Researcher: The target is the Dam-replacing protein HTH domain-containing protein from Propionibacteriales.

Target sequence: MSQLDFTNQVYDYLRTLGEPGDEVISRIKPWLKATYGLDEREAVHARKIAMGRLFARGLIHRVNARGPYVRILG

Starting minibinder: SELERKADKAFKDPRVRRYVEYAEYLYYNFDGPMSYKEVQERLKAKGLNISESAARKFLEAAKLLEKVDLEDDIEKEDRYMAKATLILAEAAQ

Predicted complex (target, then binder):
């Protein structure tokens, strides 16, 4: 499962959507599938790992009570 | 919608935001089903002591967070997240 660790790549992707301070739509699963050829199960798991680590590192945080939105910190 | 508006208002409360952070901590750091006692233990390790009733609300919220992750329809994601937020607001009371 450590082979599904795309944390840095996911952060870089989010930074193509916005800069620190911006709120962005974090539609990570479709991007992982398109970029790395992951199936649904792999993409869900890879997203969960990456998002959890980005939250833990303080690189993103939730800014509203909506599903896909995060603020980039950094 | 009215559900989402209530959730947005609840999310302005720093205590509700902290409970959402606790719920995300549980969701992202532990796999598989969790009993309410495990919720209590894991949140106590993070400095939060909660009742059985509040712990069961965290379990409900975790199921909704999973639906947010699995859903591709933004409107449904927003409804699931709003519901999770309001459940956690009840737990924070």
């Amino acid at each position: 499962m450590s082979q599904l660790d795309f944390t840095n790549q996911v952060y870089d992707y989010l930074r193509t959507l916005g800069e620190p301070g911006d709120e962005v739509i974090s539609r990570i699963k479709p991007w992982l599938k398109a970029t790395y050829g992951l199936d649904e199960r792999e993409a869900v798991h890879a997203r969960k790992i990456a998002m959890g680590r980005l939250f833990a590192r303080g690189l993103i945080h939730r800014v509203n009570a909506r599903g896909p939105y995060v603020r980039i910190l950094g | 919608s009215e559900l989402e508006r209530k959730a947005d208002k609840a999310f302005k409360d720093p205590r509700v935001r902290r409970y959402v952070e606790y719920a995300e901590y549980l969701y992202y750091n532990f796999d598989g089903p969790m009993s309410y006692k495990e919720v209590q233990e894991r949140l106590k390790a993070k400095g939060l002591n909660i009742s059985e009733s509040a712990a069961r609300k965290f379990l409900e919220a975790a199921k909704l967070l999973e639906k947010v992750d699995l859903e591709d329809d933004i409107e449904k994601e927003d409804r699931y997240m709003a519901k999770a937020t309001l459940i956690l607001a009840e737990a924070a009371q």

Modeller: All structures and outcomes here are computed, with each effect coming from a comparison of predicted interfaces rather than a measurement.

Researcher: The first step changes the binder's tyrosine 28 to threonine and methionine 81 to leucine. Does that compromise binding relative to the starting design?

Modeller: Yes, severely, in the prediction. Tyr28 in helix 2 lies against the target's Lys48, Met51, Gly52 and Phe55, while Met81 in helix 5 covers its loop at Arg62, Ala65, Arg66 and Gly67. With both shortened, no reliable complex emerges. Either change could be responsible.

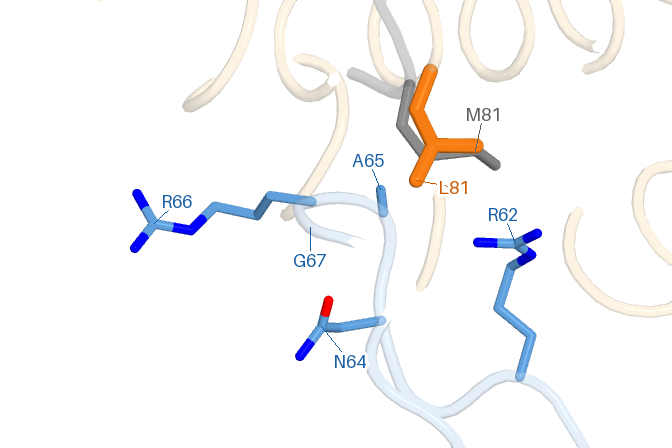
Methionine 81 to leucine, with the old side chain gray, the new one orange, and the target's Arg62 and Asn64 to Gly67 blue. Only one of the repeated predictions is pictured each time, with dashes for its possible hydrogen bonds; the text follows the consensus of the predictions, so the two can differ.

Researcher: Up, down or flat: binding after changing alanine 7 to valine?

Modeller: Down, as modelled. Ala7 in helix 1 only grazes the target's Ala65, and with valine the binder has no dependable placement. Perhaps there is too little room for a branched side chain.

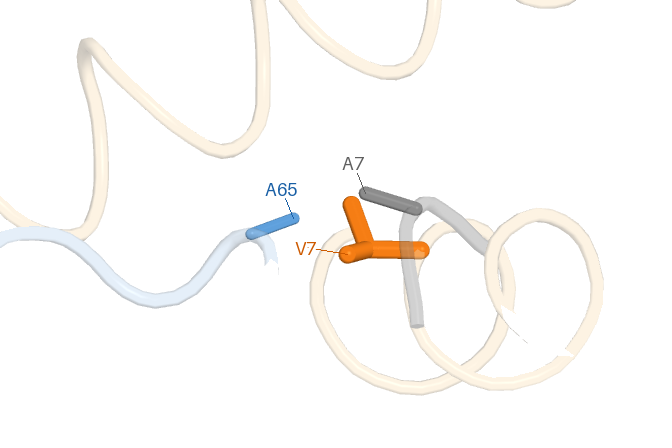
Alanine 7 to valine beside the target's Ala65.

Researcher: Does changing phenylalanine 11 to tyrosine and methionine 81 to tryptophan weaken binding?

Modeller: Yes, predicted binding falls sharply. Phe11 in helix 1 rests along the target's Arg62, Val63, Asn64 and Ala65, the loop that Met81 also touches. Enlarging both may crowd it, but the resulting complex is too uncertain to tell. The starting design remains the running best.

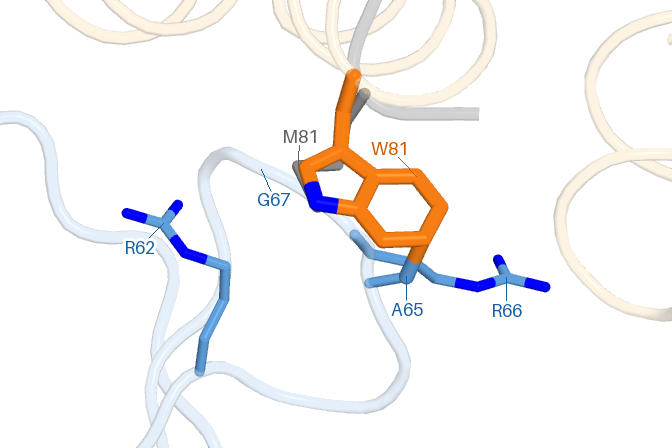
Methionine 81 to tryptophan with the target's Arg62 and Ala65 to Gly67.

Researcher: Does aspartate 69 to alanine favour binding or disfavour it?

Modeller: It is predicted to favour it, so Ala69 is carried forward. Asp69 in helix 4 forms a salt bridge with the target's Arg47, whereas alanine merely brushes Arg47 and Lys29. The binder's Glu77 now meets the target's Gly67 and Pro68, and its Val68 leaves Gly67. Possibly the bridge does not repay the cost of stripping water from the charges.

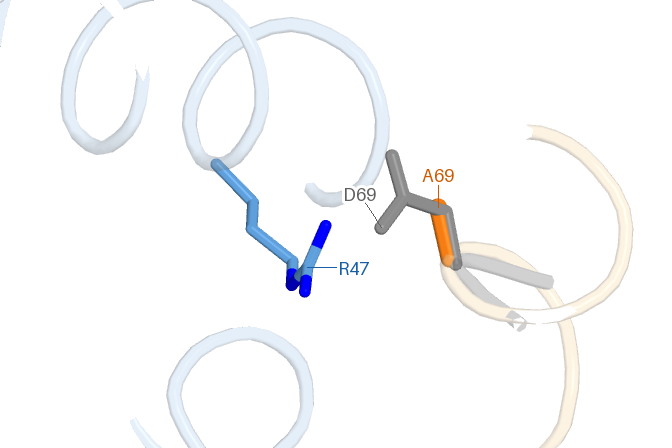
Aspartate 69 to alanine near the target's Arg47.

Researcher: What would you expect from glutamate 66 to phenylalanine with aspartate 78 to glutamate?

Modeller: Expect much weaker binding. The binder's Glu66 in helix 4 has no lasting target contact, and phenylalanine hardly reaches the target's Val44. In helix 5, Glu78 keeps the salt bridge to the target's Arg66 but loses aspartate's hydrogen bond to the Gly67 backbone. The binder's Phe11 also slips off Val63. The longer acid may fit poorly, though the two changes cannot be separated.

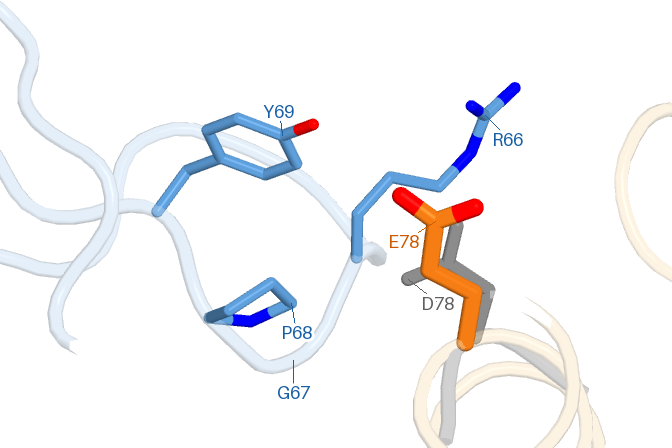
Aspartate 78 to glutamate with the target's Arg66 to Tyr69.

Researcher: Do glutamate 4 to phenylalanine and phenylalanine 11 to tryptophan compromise binding relative to the running best?

Modeller: No, they are a predicted improvement, and both are kept. In helix 1, position 4 trades a salt bridge with the target's Arg66 for nonpolar contact with it, and the binder's Asp78 loses its bridge to Arg66 too. Trp11 still covers the target's Arg62 to Ala65 and adds a hydrogen bond to the Val63 backbone, which its ring NH can donate and phenylalanine cannot. That may help, but the credit belongs to the pair.

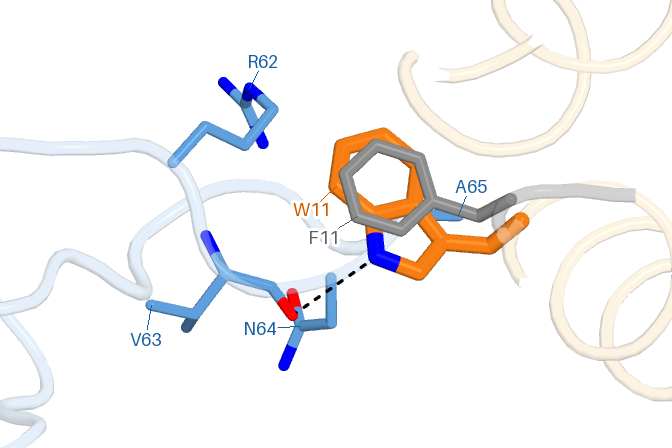
Phenylalanine 11 to tryptophan along the target's Arg62 to Ala65.

Researcher: Up, down or flat after methionine 81 to tryptophan and threonine 85 to tyrosine?

Modeller: Far down, by prediction. Tyr85 in helix 5 touches the target's Ala65 as threonine does, but Trp81 loses that residue. New backbone hydrogen bonds reach the target's Lys48 and Lys29, while the binder's Leu70 leaves Val44 and its Glu77 leaves Gly67. Two bulky rings may shift how the binder sits.

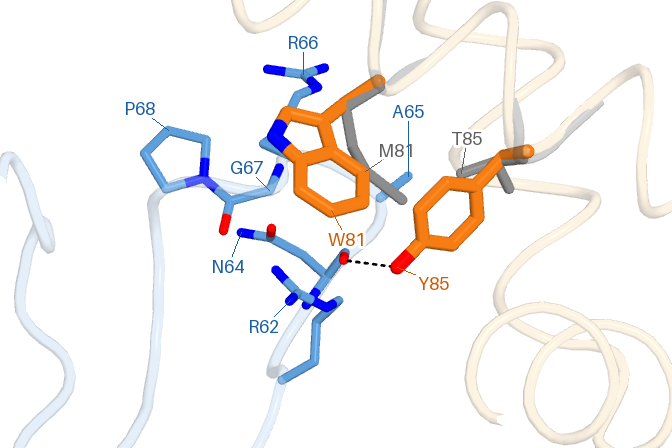
Methionine 81 to tryptophan and threonine 85 to tyrosine with the target's Arg62 and Asn64 to Pro68.

Researcher: Does taking tryptophan 11 back to phenylalanine and alanine 69 back to aspartate weaken binding?

Modeller: Yes, greatly, in the model. The salt bridge to the target's Arg47 returns, but the hydrogen bond to its Val63 goes, as do the binder's Glu77 contacts with Gly67 and Pro68. This agrees with the earlier gains without showing which reversal costs more.

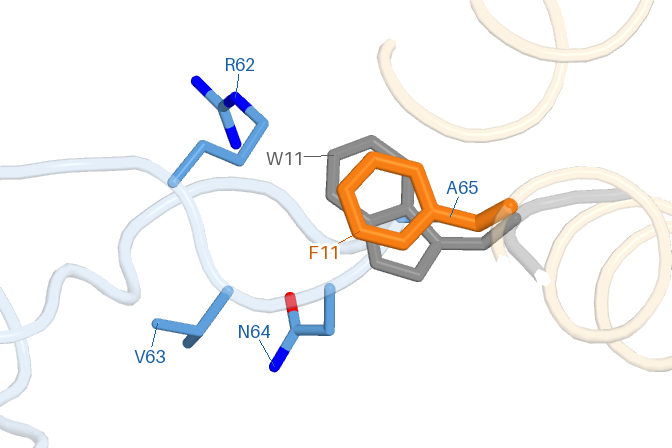
Tryptophan 11 to phenylalanine along the target's Arg62 to Ala65.

Researcher: Does methionine 81 to tyrosine favour binding or disfavour it?

Modeller: Neither, the prediction suggests, so Met81 stays. Tyrosine keeps methionine's partners and adds a hydrogen bond to the target's Arg62, while the binder's Ala69 gains a backbone bond to Lys29. A ring can apparently fit here, but the extra bonds bring no clear benefit.

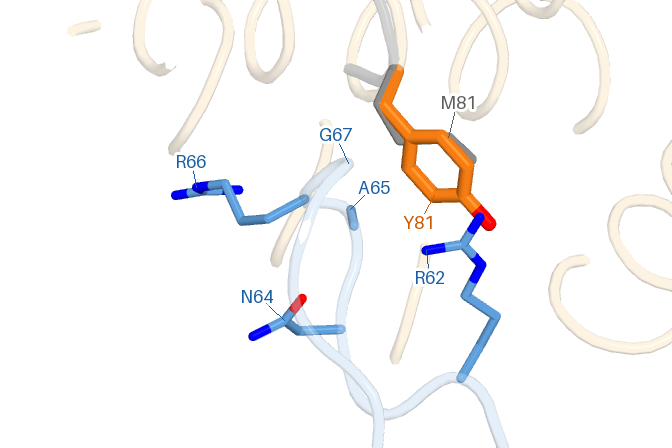
Methionine 81 to tyrosine with the target's Arg62 and Asn64 to Gly67.

Researcher: What would you expect from methionine 81 to leucine alone?

Modeller: Expect weaker binding. Leucine touches the same target residues, so its partners do not explain the loss. Elsewhere the binder's Glu77 leaves Gly67 and Pro68, its Ile74 picks up Pro68, and its Ala69 bonds to Lys29. A shorter, branched side chain may follow the loop less closely than methionine or tyrosine.

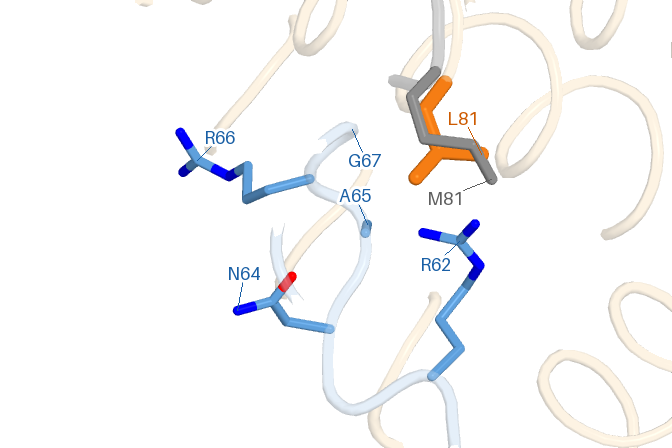
Methionine 81 to leucine with the target's Arg62 and Asn64 to Gly67.

Researcher: Does methionine 81 to tryptophan, by itself, compromise binding?

Modeller: Yes, it is predicted to. Tryptophan gains a hydrogen bond to the target's Gly67 backbone but loses Ala65, and the distant contacts shift as they did when it came with Tyr85. Since tyrosine is tolerated, I infer that the wider double ring is the difficulty. The drop is smaller than with Tyr85, so that change probably adds its own cost.

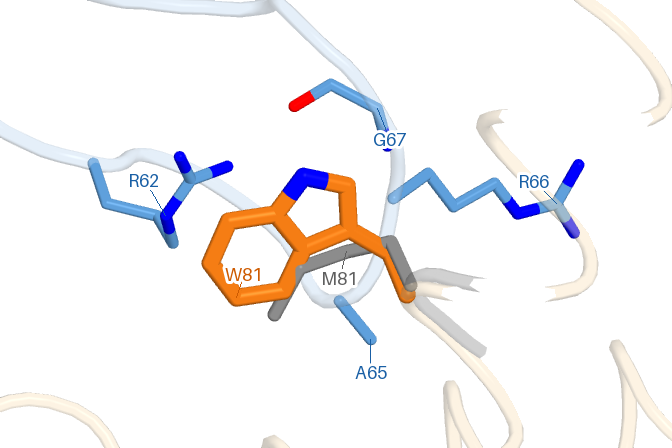
Methionine 81 to tryptophan with the target's Arg62 and Ala65 to Gly67.

Researcher: Up, down or flat after glutamate 77 to alanine?

Modeller: Flat, as computed, and Glu77 is retained. From helix 5 it lies against the target's Gly67 and Pro68, whereas alanine only skims Gly67. The binder's Val68 regains Gly67, perhaps compensating, and its Glu24 sits less snugly against Arg62. Glu77's contacts look dispensable, so they may not explain the gain from Ala69.

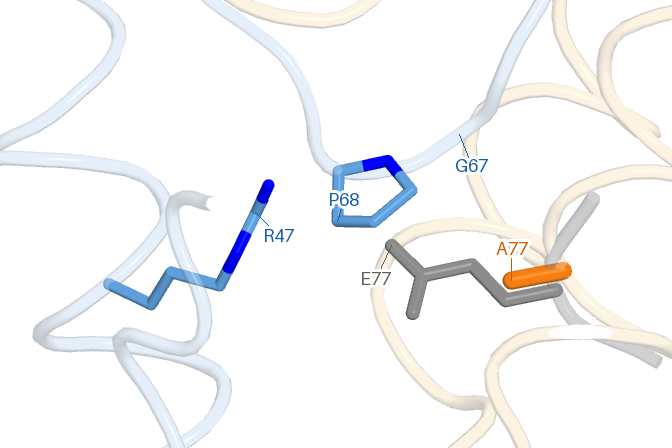
Glutamate 77 to alanine with the target's Arg47, Gly67 and Pro68.

Researcher: Does glutamate 24 to leucine weaken binding?

Modeller: Yes, the predicted loss is large. Glu24 in helix 2 lies against the target's Arg62 and forms a salt bridge with it, while uncharged leucine scarcely reaches it. The binder's Glu77, Asp78 and Met81 each lose contact with part of that loop, despite new hydrogen bonds to the target's Lys29 and Ala65. This charge pair may hold Arg62 in place for the surrounding side chains.

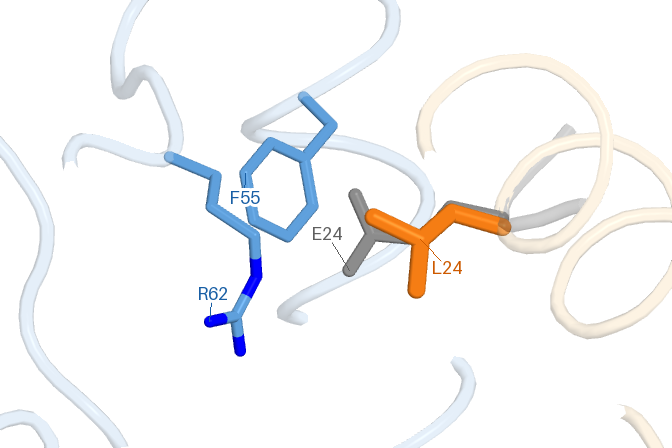
Glutamate 24 to leucine with the target's Phe55 and Arg62.

Researcher: Does phenylalanine 4 to leucine favour binding or disfavour it?

Modeller: Neither, in the model, so Phe4 stays. Both side chains rest against the target's Arg66. Arginine has a hydrocarbon stem that nonpolar groups can cover, and an aromatic ring seems unnecessary here.

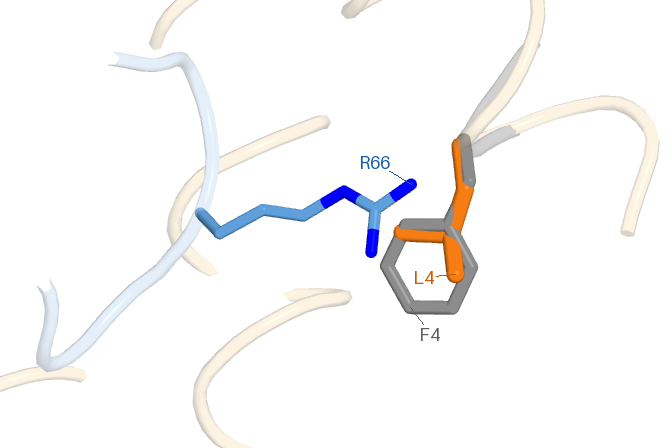
Phenylalanine 4 to leucine beside the target's Arg66.

Researcher: What would you expect from tryptophan 11 to lysine?

Modeller: Expect far weaker binding, with no trustworthy arrangement of the two proteins. Lysine lacks the broad ring that covers the target's Arg62 to Ala65, and it brings positive charge toward an arginine-bearing loop. Either could contribute.

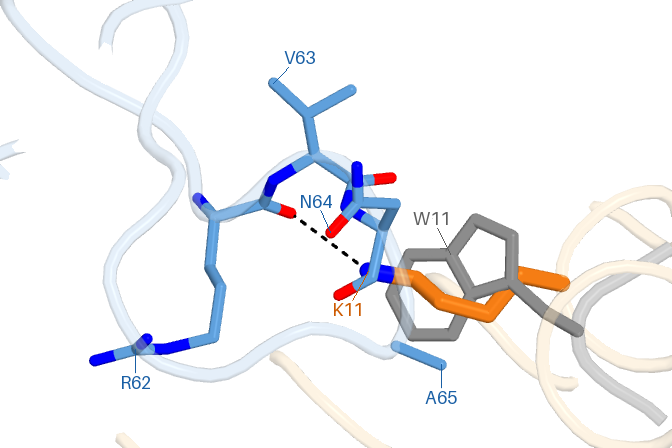
Tryptophan 11 to lysine along the target's Arg62 to Ala65.

Researcher: Do tyrosine 28 to phenylalanine and leucine 70 to glutamate compromise binding?

Modeller: No, predicted binding improves, and both join the running best. Phe28 keeps tyrosine's contacts with the target's Lys48, Met51, Gly52 and Phe55, so the hydroxyl seems unneeded on this largely nonpolar patch. Glu70 in helix 4 gives up leucine's contact with the target's Val44 but keeps the backbone hydrogen bond to Lys29, whose charge may suit an acid nearby. The binder's Phe30 gains a backbone bond to Lys48. Neither change can be credited alone.

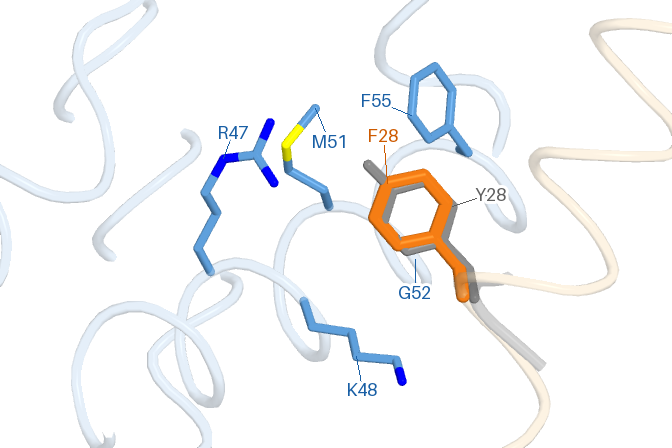
Tyrosine 28 to phenylalanine with the target's Arg47, Lys48, Met51, Gly52 and Phe55.

Researcher: Up, down or flat after tryptophan 11 to glutamate and glutamate 70 to asparagine?

Modeller: Steeply down, the prediction says, and the complex is too uncertain to read. The changes remove the ring along the target's Arg62 to Ala65 and the acid near its Lys29. Position 11 fares badly with either charge, which points to the missing ring, though Asn70 may share the blame.

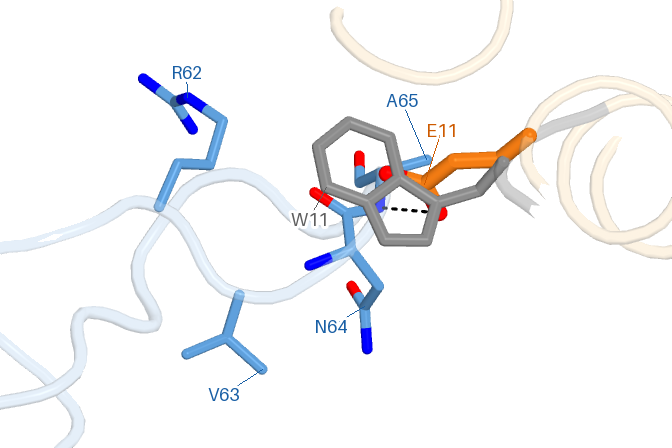
Tryptophan 11 to glutamate along the target's Arg62 to Ala65.

Researcher: Which design is best overall?

Modeller: The one carrying Phe4, Trp11, Phe28, Ala69 and Glu70. It is predicted to bind far better than the start, with a confidently modelled interface.

Final sequence: SELFRKADKAWKDPRVRRYVEYAEYLYFNFDGPMSYKEVQERLKAKGLNISESAARKFLEAAKLLEKVAEEDDIEKEDRYMAKATLILAEAAQ

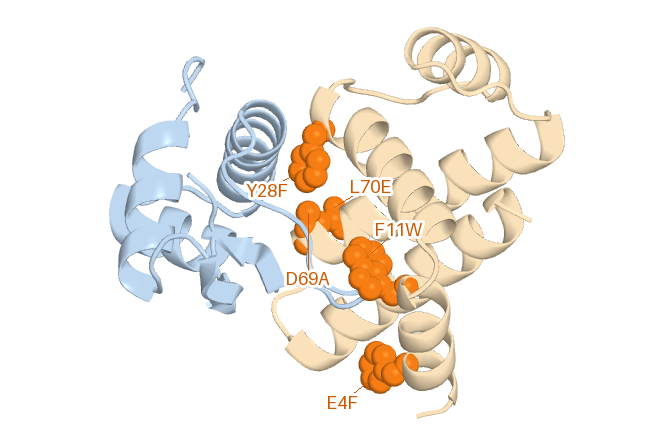
The whole final complex, with the target pale blue, the binder pale orange and the side chains that differ from the start as orange spheres.

Researcher: What does this target want from a binder?

Modeller: The predictions favour close coverage of the target's Arg62 to Gly67 loop. On the binder, that means an aromatic at 11, with tryptophan in the best design, methionine or tyrosine at 81, a small residue at 7, and phenylalanine or leucine at 4. They also favour phenylalanine at 28 against the target's Met51 and Phe55, though only as tried alongside Glu70.

Acids suit selected places. The binder's Glu24 pairs with the target's Arg62, and its Asp78 bonds to the Gly67 backbone. Its Asp8, Asp31 and Asp72, never varied, pair with the target's Arg66, Lys48 and Lys29 respectively. Yet alanine beats aspartate at 69 and matches glutamate at 77, so each charge pair needs judging separately.

The predictions argue against charge at 11, valine at 7, leucine at 24, and leucine or tryptophan at 81.